# Mutational analysis of a minibinder against a TIGR02757 family protein

The target was a bacterial TIGR02757 family protein.

Target sequence: MELKAVLDNLYASRSPRHLANDPLSFCHRYASPADREIAGLLASCLAYGNVKIILRNLATVFGAVGPSPRRFVEEFEPEAGMRLFAGFKHRFNDGRDLCALFLAARTMIEEADTIGDFFLGCHDPEAEDITPSLTEFSSAILAFDYSPVFGTAAIPADSAFPFFFPSPASGSACKRLCMFLRWMVRADDGIDLGLWKEISPAQLVIPVDTHIHRIARNLGLTARRQADWRTAREITAALRRLDPDDPVKYDFSLCHLGISEGCDGTVTPLCEACPVVKCCAGELS

Starting binder sequence: SRYILLSGKQLAEFKDALAAGDRKLAKEHLEELKEMKKDFIEEVGAARQVVAESDDPSLSDEEKERRMQAFQDTMDTLETMYQYAKQLYNS

Computed backbone of the complex, before any changes:
Amino acid sequence: MELKAVLDNLYASRSPRHLANDPLSFCHRYASPADREIAGLLASCLAYGNVKIILRNLATVFGAVGPSPRRFVEEFEPEAGMRLFAGFKHRFNDGRDLCALFLAARTMIEEADTIGDFFLGCHDPEAEDITPSLTEFSSAILAFDYSPVFGTAAIPADSAFPFFFPSPASGSACKRLCMFLRWMVRADDGIDLGLWKEISPAQLVIPVDTHIHRIARNLGLTARRQADWRTAREITAALRRLDPDDPVKYDFSLCHLGISEGCDGTVTPLCEACPVVKCCAGELS
Amino acid sequence: SRYILLSGKQLAEFKDALAAGDRKLAKEHLEELKEMKKDFIEEVGAARQVVAESDDPSLSDEEKERRMQAFQDTMDTLETMYQYAKQLYNS
Repeated sequence: MELKAVLDNLYASRSPRHLANDPLSFCHRYASPADREIAGLLASCLAYGNVKIILRNLATVFGAVGPSPRRFVEEFEPEAGMRLFAGFKHRFNDGRDLCALFLAARTMIEEADTIGDFFLGCHDPEAEDITPSLTEFSSAILAFDYSPVFGTAAIPADSAFPFFFPSPASGSACKRLCMFLRWMVRADDGIDLGLWKEISPAQLVIPVDTHIHRIARNLGLTARRQADWRTAREITAALRRLDPDDPVKYDFSLCHLGISEGCDGTVTPLCEACPVVKCCAGELS
Repeated sequence: SRYILLSGKQLAEFKDALAAGDRKLAKEHLEELKEMKKDFIEEVGAARQVVAESDDPSLSDEEKERRMQAFQDTMDTLETMYQYAKQLYNS
């Protein structure tokens, strides 16, 4: 069976019910594009660790943010935010890091009106993929003045804020930023939002974590054993041969295949019902 | 380095939970330290690969070696912190 046909069938089976266990659900709570892109930045940045804890902590953050993430960011005051989020902790990010993220969002919308327009200012539409654009975006954000939050010119060495904005230049797979870009750029298909219409989905790079990496190897999309930026680009190039205009369209469905907790990349009885079994090599060791 | 400082903060939370007798919370912090170690080692490994493959003329062979040693020192420290915490938990 041809891999494209299998993956297209998987994509067609995508369901909004899978949003209930996906941080992207927090974007779908709002109607306005201006609110949705702020929600997307917050939700994607915290989307690491155990999914139930991610959703719980996001619910706390969005409860404090209120009915308009855009207005909250426009009105954000670092001193008040530091009091509001004084007890916040998610993995190694604390309330200072969250306030720095709000300040970063405020700075972007003050400069460019939207995060999307700020990203567009970093974007090279002629590049092979998003690599130079994402590198510039991450670098520009980390260069903002965060002294209103941290009290110092440099971001403190004991802050995890910089981990919200990794760079392809470091070799990082940049999973959370790639996921954010997928949400913003891919046309609205009931899952992704299609908010940033001036950036082509053809340039996106698939968000890669350990799970997607294992599935991609089993489907023959990469032989590389490292889940780094180079591997993310290689997987994306393989998918681009199947759909040159929208290579990352398959990500959500592949993610939720793995999130069902049935597939760890090895051959099991669950493989009999797996939608991709006929293309899957399965790891025996 | 940032990885070491963040892991040190997590280790302190683990030790506080253990001293308070809250073994369930201490186990949660130990698992978090394990996951932080795994994540940081993968990021450091990716950074090592970028440095090793760089053709940047401003990056001498001696500077590449110095950075490779600093990466290795960080990975060793993170492993040591995790093994120390695991030993405390199991004692």

All structures were predicted, and every change in binding reported here was computed from those predicted interfaces rather than measured.

Design 1. V50N lowered computed binding relative to the starting binder, which served as the first reference. Val50, in the binder's second helix, had only grazed target Ala169, Ser170 and Gly171, and the asparagine lay just as loosely against Gly171 and Asp228. Elsewhere, binder Tyr3 and Leu6 gained contact with target Phe92, but binder Ala46 left Gly171 and binder Lys9 lost its hydrogen bond to the backbone of target Asp158. The new amide found no hydrogen-bonding partner on the target, which may have made it a poor exchange for a small nonpolar group. The mutation was not kept.

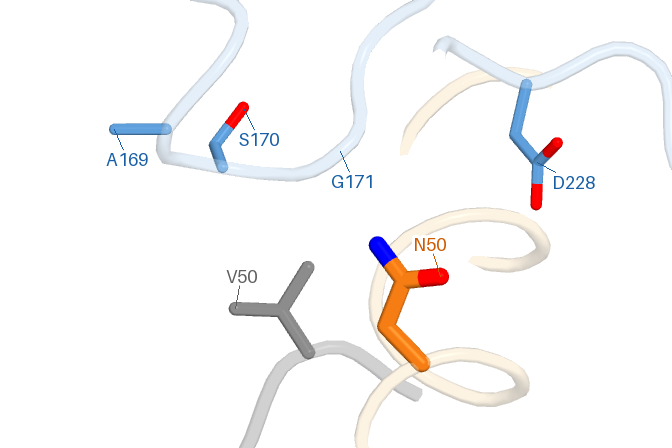
V50N near target Ala169, Ser170, Gly171 and Asp228, with the old side chain in gray, the new one in orange and target residues in blue. Here and below, any dashes link polar atoms that lie close in one sampled model; the text goes by what most predictions agree on, which may be fewer bonds.

Design 2. With K38R, the modelled interaction became weaker. Lys38, in the second helix of the binder, had been in marginal contact with target Thr210, whereas the arginine made no consistent contact with the target. The positive charge was conserved and very little contact was lost, so the contacts did not account for the decline. Lys38 was retained.

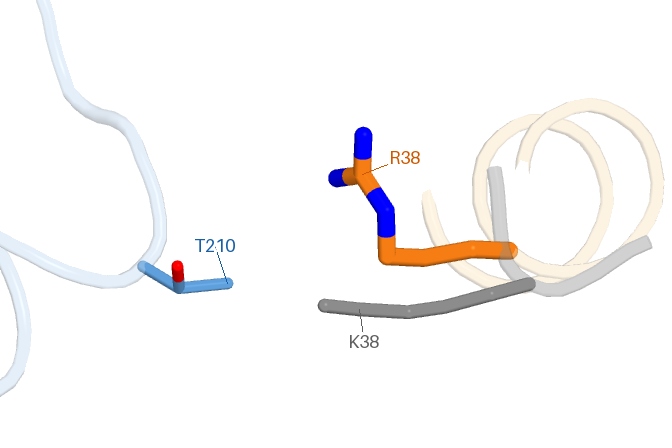
K38R shown with target Thr210.

Design 3. E32K sent computed binding sharply down. In the reference, Glu32 of the binder's second helix lay against target Arg91 and formed a salt bridge with it. The lysine variant could not be placed on the target with confidence, so its contacts were unknown. Reversing the charge probably turned an attraction to Arg91 into a repulsion, and the reference kept its glutamate.

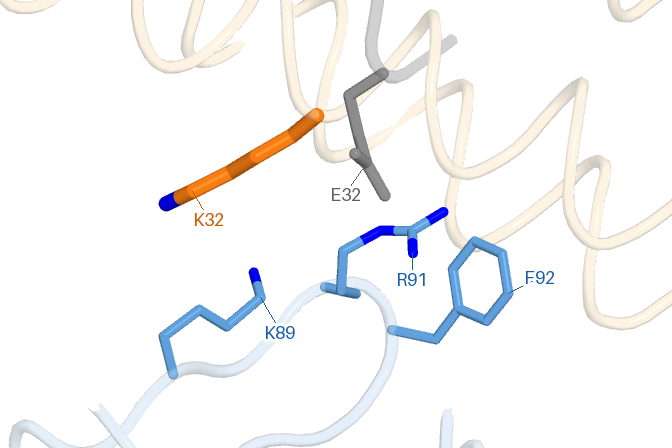
E32K shown with target Lys89, Arg91 and Phe92.

Design 4. The L5E variant was predicted to bind much more weakly. Leu5, in the binder's first helix, had rested against Ala157 in a target loop, and with glutamate in its place no reliable arrangement of the complex emerged. An alanine side chain offers a small nonpolar surface and nothing to compensate a charge. The neighbouring target Asp158 may also have repelled the carboxylate. The mutation was discarded.

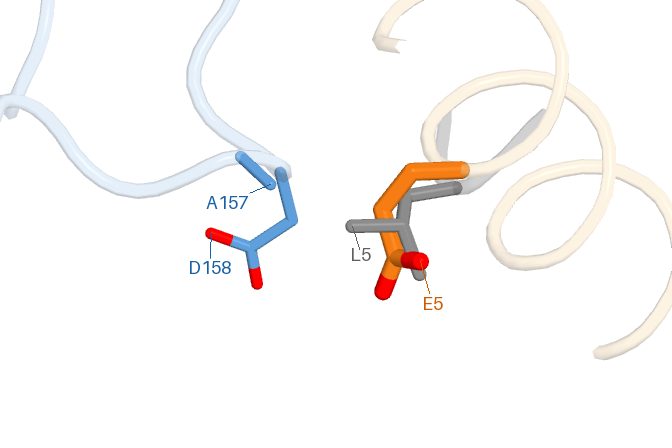
L5E shown with target Ala157 and Asp158.

Design 5. E42H+E43S made the modelled interaction much weaker. Both positions lie in the binder's second helix. His42 only brushed target Thr210, as Glu42 had done. Glu43 had lain against target Ser172 and hydrogen-bonded to it, but the shorter serine had no lasting contact with the target. The hydrogen bond from binder Lys9 to the target Asp158 backbone also disappeared. Loss of the Ser172 interaction was a plausible cause, although this design could not separate the two mutations. Neither was carried forward.

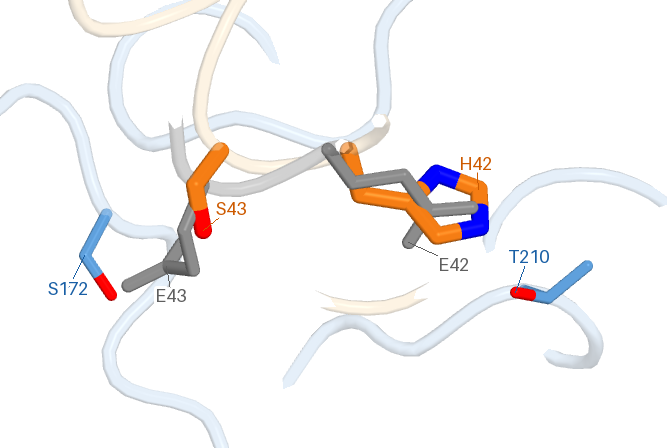
E42H+E43S shown with target Ser172 and Thr210.

Design 6. Computed binding went up with Y3V+E35F. In the binder's first helix, Tyr3 had sat against target Phe163, which the smaller valine hardly reached. In the second helix, Phe35 made only slight contact with target Arg91, like the glutamate before it. The Lys9 hydrogen bond to the target Asp158 backbone was lost, as was a salt bridge between binder Glu13 and target Lys89, suggesting that neither was essential. These contacts did not explain the gain, and it could not be assigned to either mutation. The double mutant became the reference.

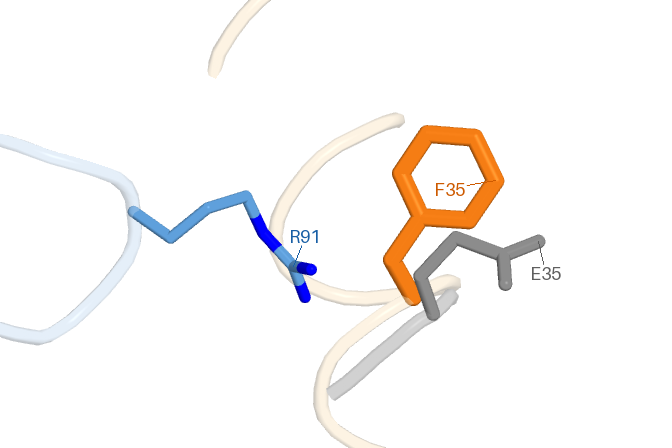
The E35F mutation of Y3V+E35F shown with target Arg91.

Design 7. E42H, this time alone, strengthened the modelled interaction. Binder Glu42 had been only loosely in touch with target Ala227, whereas the histidine settled against this loop residue and hydrogen-bonded to its backbone. An imidazole can donate a hydrogen bond to a backbone carbonyl, which a carboxylate cannot, and it offers a flat face for packing. Binder Phe35 also came to lie against target Tyr48, Gly49 and Phe92, while binder Asp39 lost its salt bridge with target Arg91. The result pointed to E43S as the likelier liability in design 5, though the background differed and His42 had not engaged Ala227 there. E42H was added to the reference.

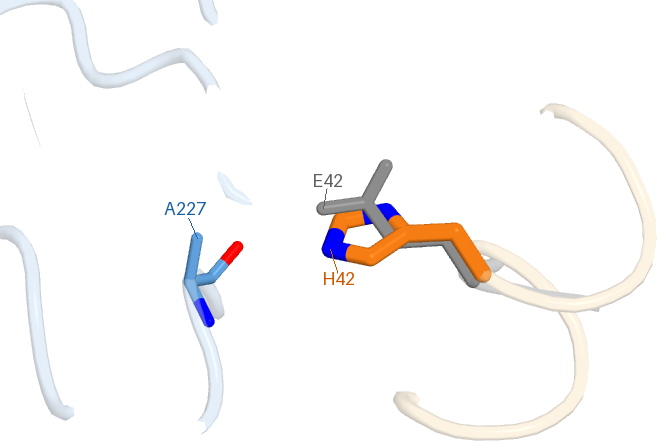
E42H shown with target Ala227.

Design 8. The L5K variant was predicted to bind more weakly. The lysine still lay against target Ala157, as binder Leu5 had, but binder Phe35 lost its contacts with target Tyr48 and Phe92. Both charges tried at position 5 had therefore been unfavourable, suggesting a preference for a nonpolar side chain. Lysine may have cost less than glutamate because its long aliphatic stem could still cover Ala157 and its charge would not repel target Asp158. Leu5 stayed in place.

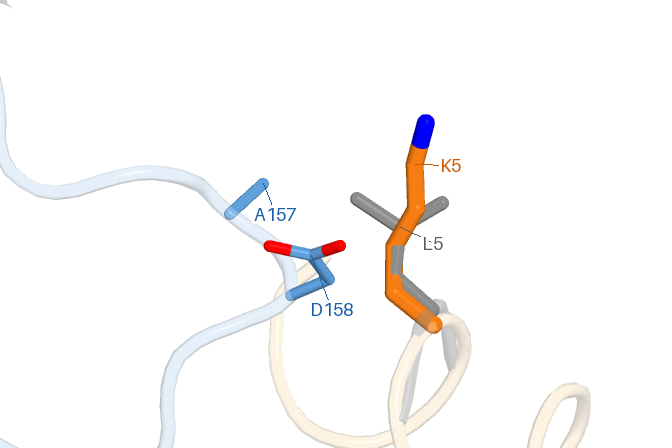
L5K shown with target Ala157 and Asp158.

Design 9. F35D left computed binding essentially unchanged. The ring of binder Phe35 had been nestled among target Tyr48, Gly49, Arg91 and Phe92, whereas the aspartate only skimmed Arg91. At the same time, binder Asp39 recovered its salt bridge with Arg91, which may have offset the lost packing. An aromatic residue at position 35 was thus apparently dispensable in this background, despite its broad contact. With no gain from the mutation, the reference kept Phe35.

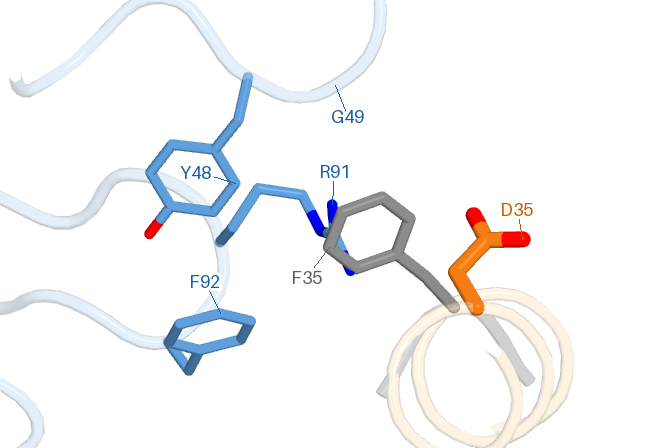
F35D shown with target Tyr48, Gly49, Arg91 and Phe92.

Design 10. With D39V, the binder was predicted to bind more tightly. In the reference, Asp39 of the second helix lacked its earlier salt bridge and sat at the margin of target Phe92. Valine made firm contact with that residue. Replacing an unpaired carboxylate beside an aromatic ring with a hydrocarbon probably reduced the cost of excluding water and extended the nonpolar contact. This design became the new reference.

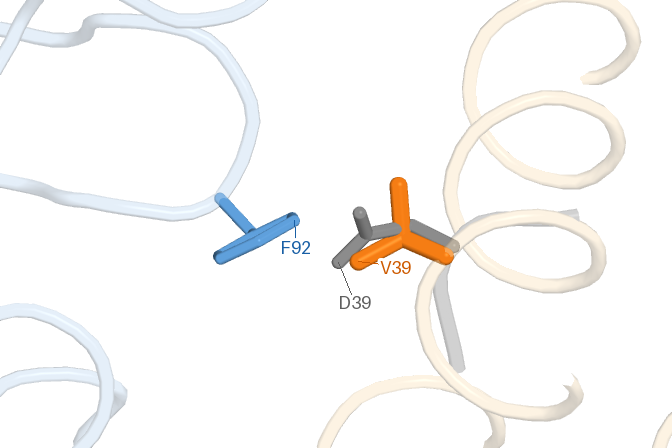
D39V shown with target Phe92.

Design 11. E65Q made no appreciable difference to the modelled interaction. Position 65 lies in the binder's third helix, and neither glutamate nor glutamine there contacted the target consistently. A neutral outcome was in keeping with a conservative change away from the interface. The mutation was not adopted.

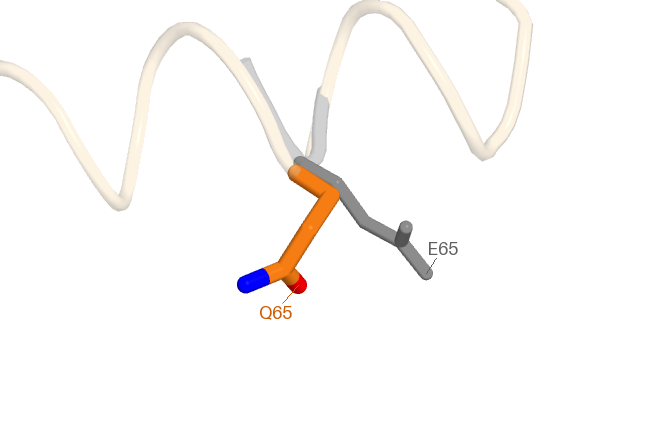
E65Q, with no target residue close enough to be drawn.

Design 12. Computed binding went down with A46Y. Ala46, in the binder's second helix, had fitted against target Gly171. The tyrosine kept that contact and also reached target Ala227 and Asp228, but binder His42 lost both its packing against Ala227 and its hydrogen bond to that residue's backbone. Binder Glu53 also lost a salt bridge with target Arg224. The bulky ring, one helical turn from His42, appeared to compete with it for the same target loop, so wider contact at one position came at the expense of a neighbour. Ala46 was retained.

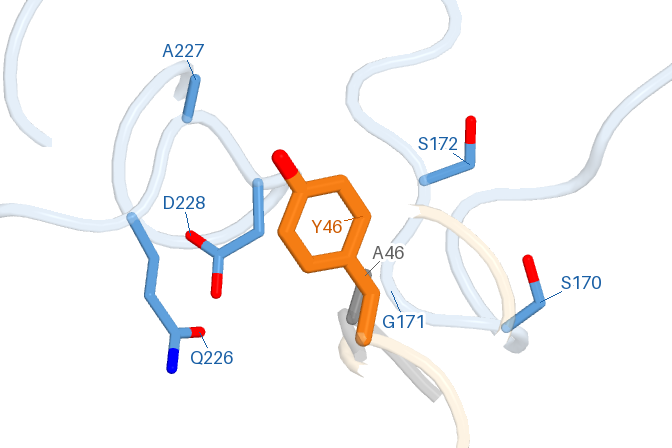
A46Y shown with target Ser170, Gly171, Ser172, Gln226, Ala227 and Asp228.

Design 13. F35N+A47L greatly weakened the modelled interaction. In the reference, binder Phe35 contacted target Tyr48, Gly49, Arg91 and Phe92, and the backbone of binder Ala47, further along the second helix, hydrogen-bonded to the backbone of target Ser170. The position of the double mutant on the target was too uncertain for its contacts to be read. A backbone hydrogen bond requires the chains to approach closely, which a leucine may have obstructed. The tolerance of F35D also cast suspicion on A47L, but that result predated D39V, and neither of the present mutations was tested alone. Both were dropped.

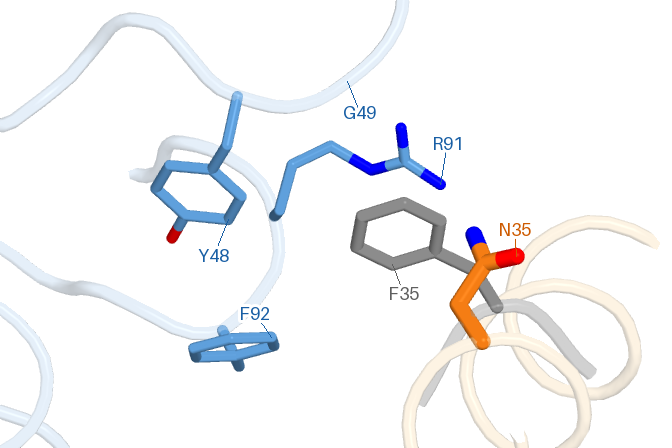
The F35N mutation of F35N+A47L, laid onto the pose of the earlier design, with target Tyr48, Gly49, Arg91 and Phe92.

Design 14. Computed binding stayed about level with E53D. Glu53, in the binder's second helix, had formed salt bridges with target Arg224 and Arg230 and had lain along Arg230. The shorter aspartate kept only the salt bridge to Arg230. A negative charge near that arginine seemed to suffice, with the extra reach of glutamate adding little. The reference was left as it was.

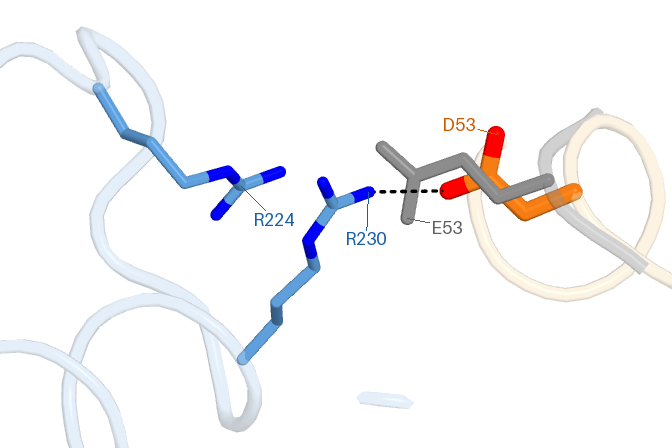
E53D shown with target Arg224 and Arg230.

The best design overall was design 10, which carried Y3V+E35F+D39V+E42H. It was predicted to bind much more tightly than the starting binder, and its interface was modelled with confidence.

Final binder sequence: SRVILLSGKQLAEFKDALAAGDRKLAKEHLEELKFMKKVFIHEVGAARQVVAESDDPSLSDEEKERRMQAFQDTMDTLETMYQYAKQLYNS

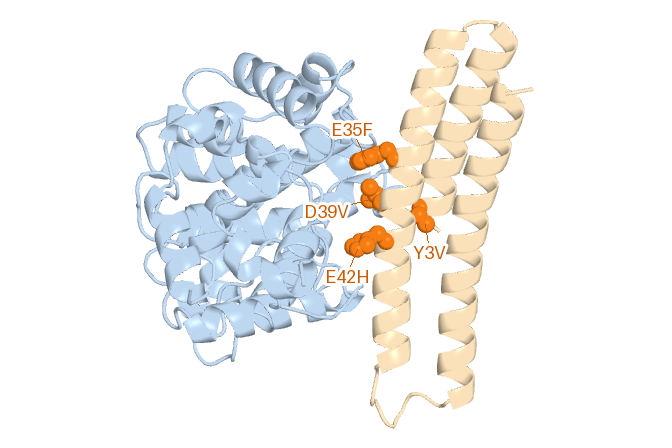
The final complex, with the target in pale blue, the binder in pale orange and the side chains that differ from the starting binder as orange spheres.

Taken together, the predictions favoured a binder that presented nonpolar side chains to two regions of the target. From the first helix, binder Val3, Leu5 and Leu6 covered the stretch from target Ala157 to Phe163, where binder Arg2 also hydrogen-bonded to the backbone of Pro156 and Ser159. From the second helix, binder Phe35, Met36, Val39 and Phe40 gathered around target Phe92. Leucine was preferred at position 5 and valine at position 39, whereas position 35 tolerated aspartate. Arg2, Leu6, Met36 and Phe40 were never mutated, so their roles were inferred from contacts alone.

Around these regions, the predictions favoured an acidic residue at binder position 32 for target Arg91, histidine at 42 for the Ala227 backbone and, less certainly, glutamate at 43 for Ser172. Either acidic residue served at position 53, opposite target Arg230. Small residues appeared to suit binder positions 46 and 47, where the helix ran close to target Ser170 and Gly171. The changes to avoid were a positive charge at position 32, either charge at 5, a bulky ring at 46, asparagine at 50 and arginine at 38, along with serine at 43 and leucine at 47, which were implicated only through double mutants.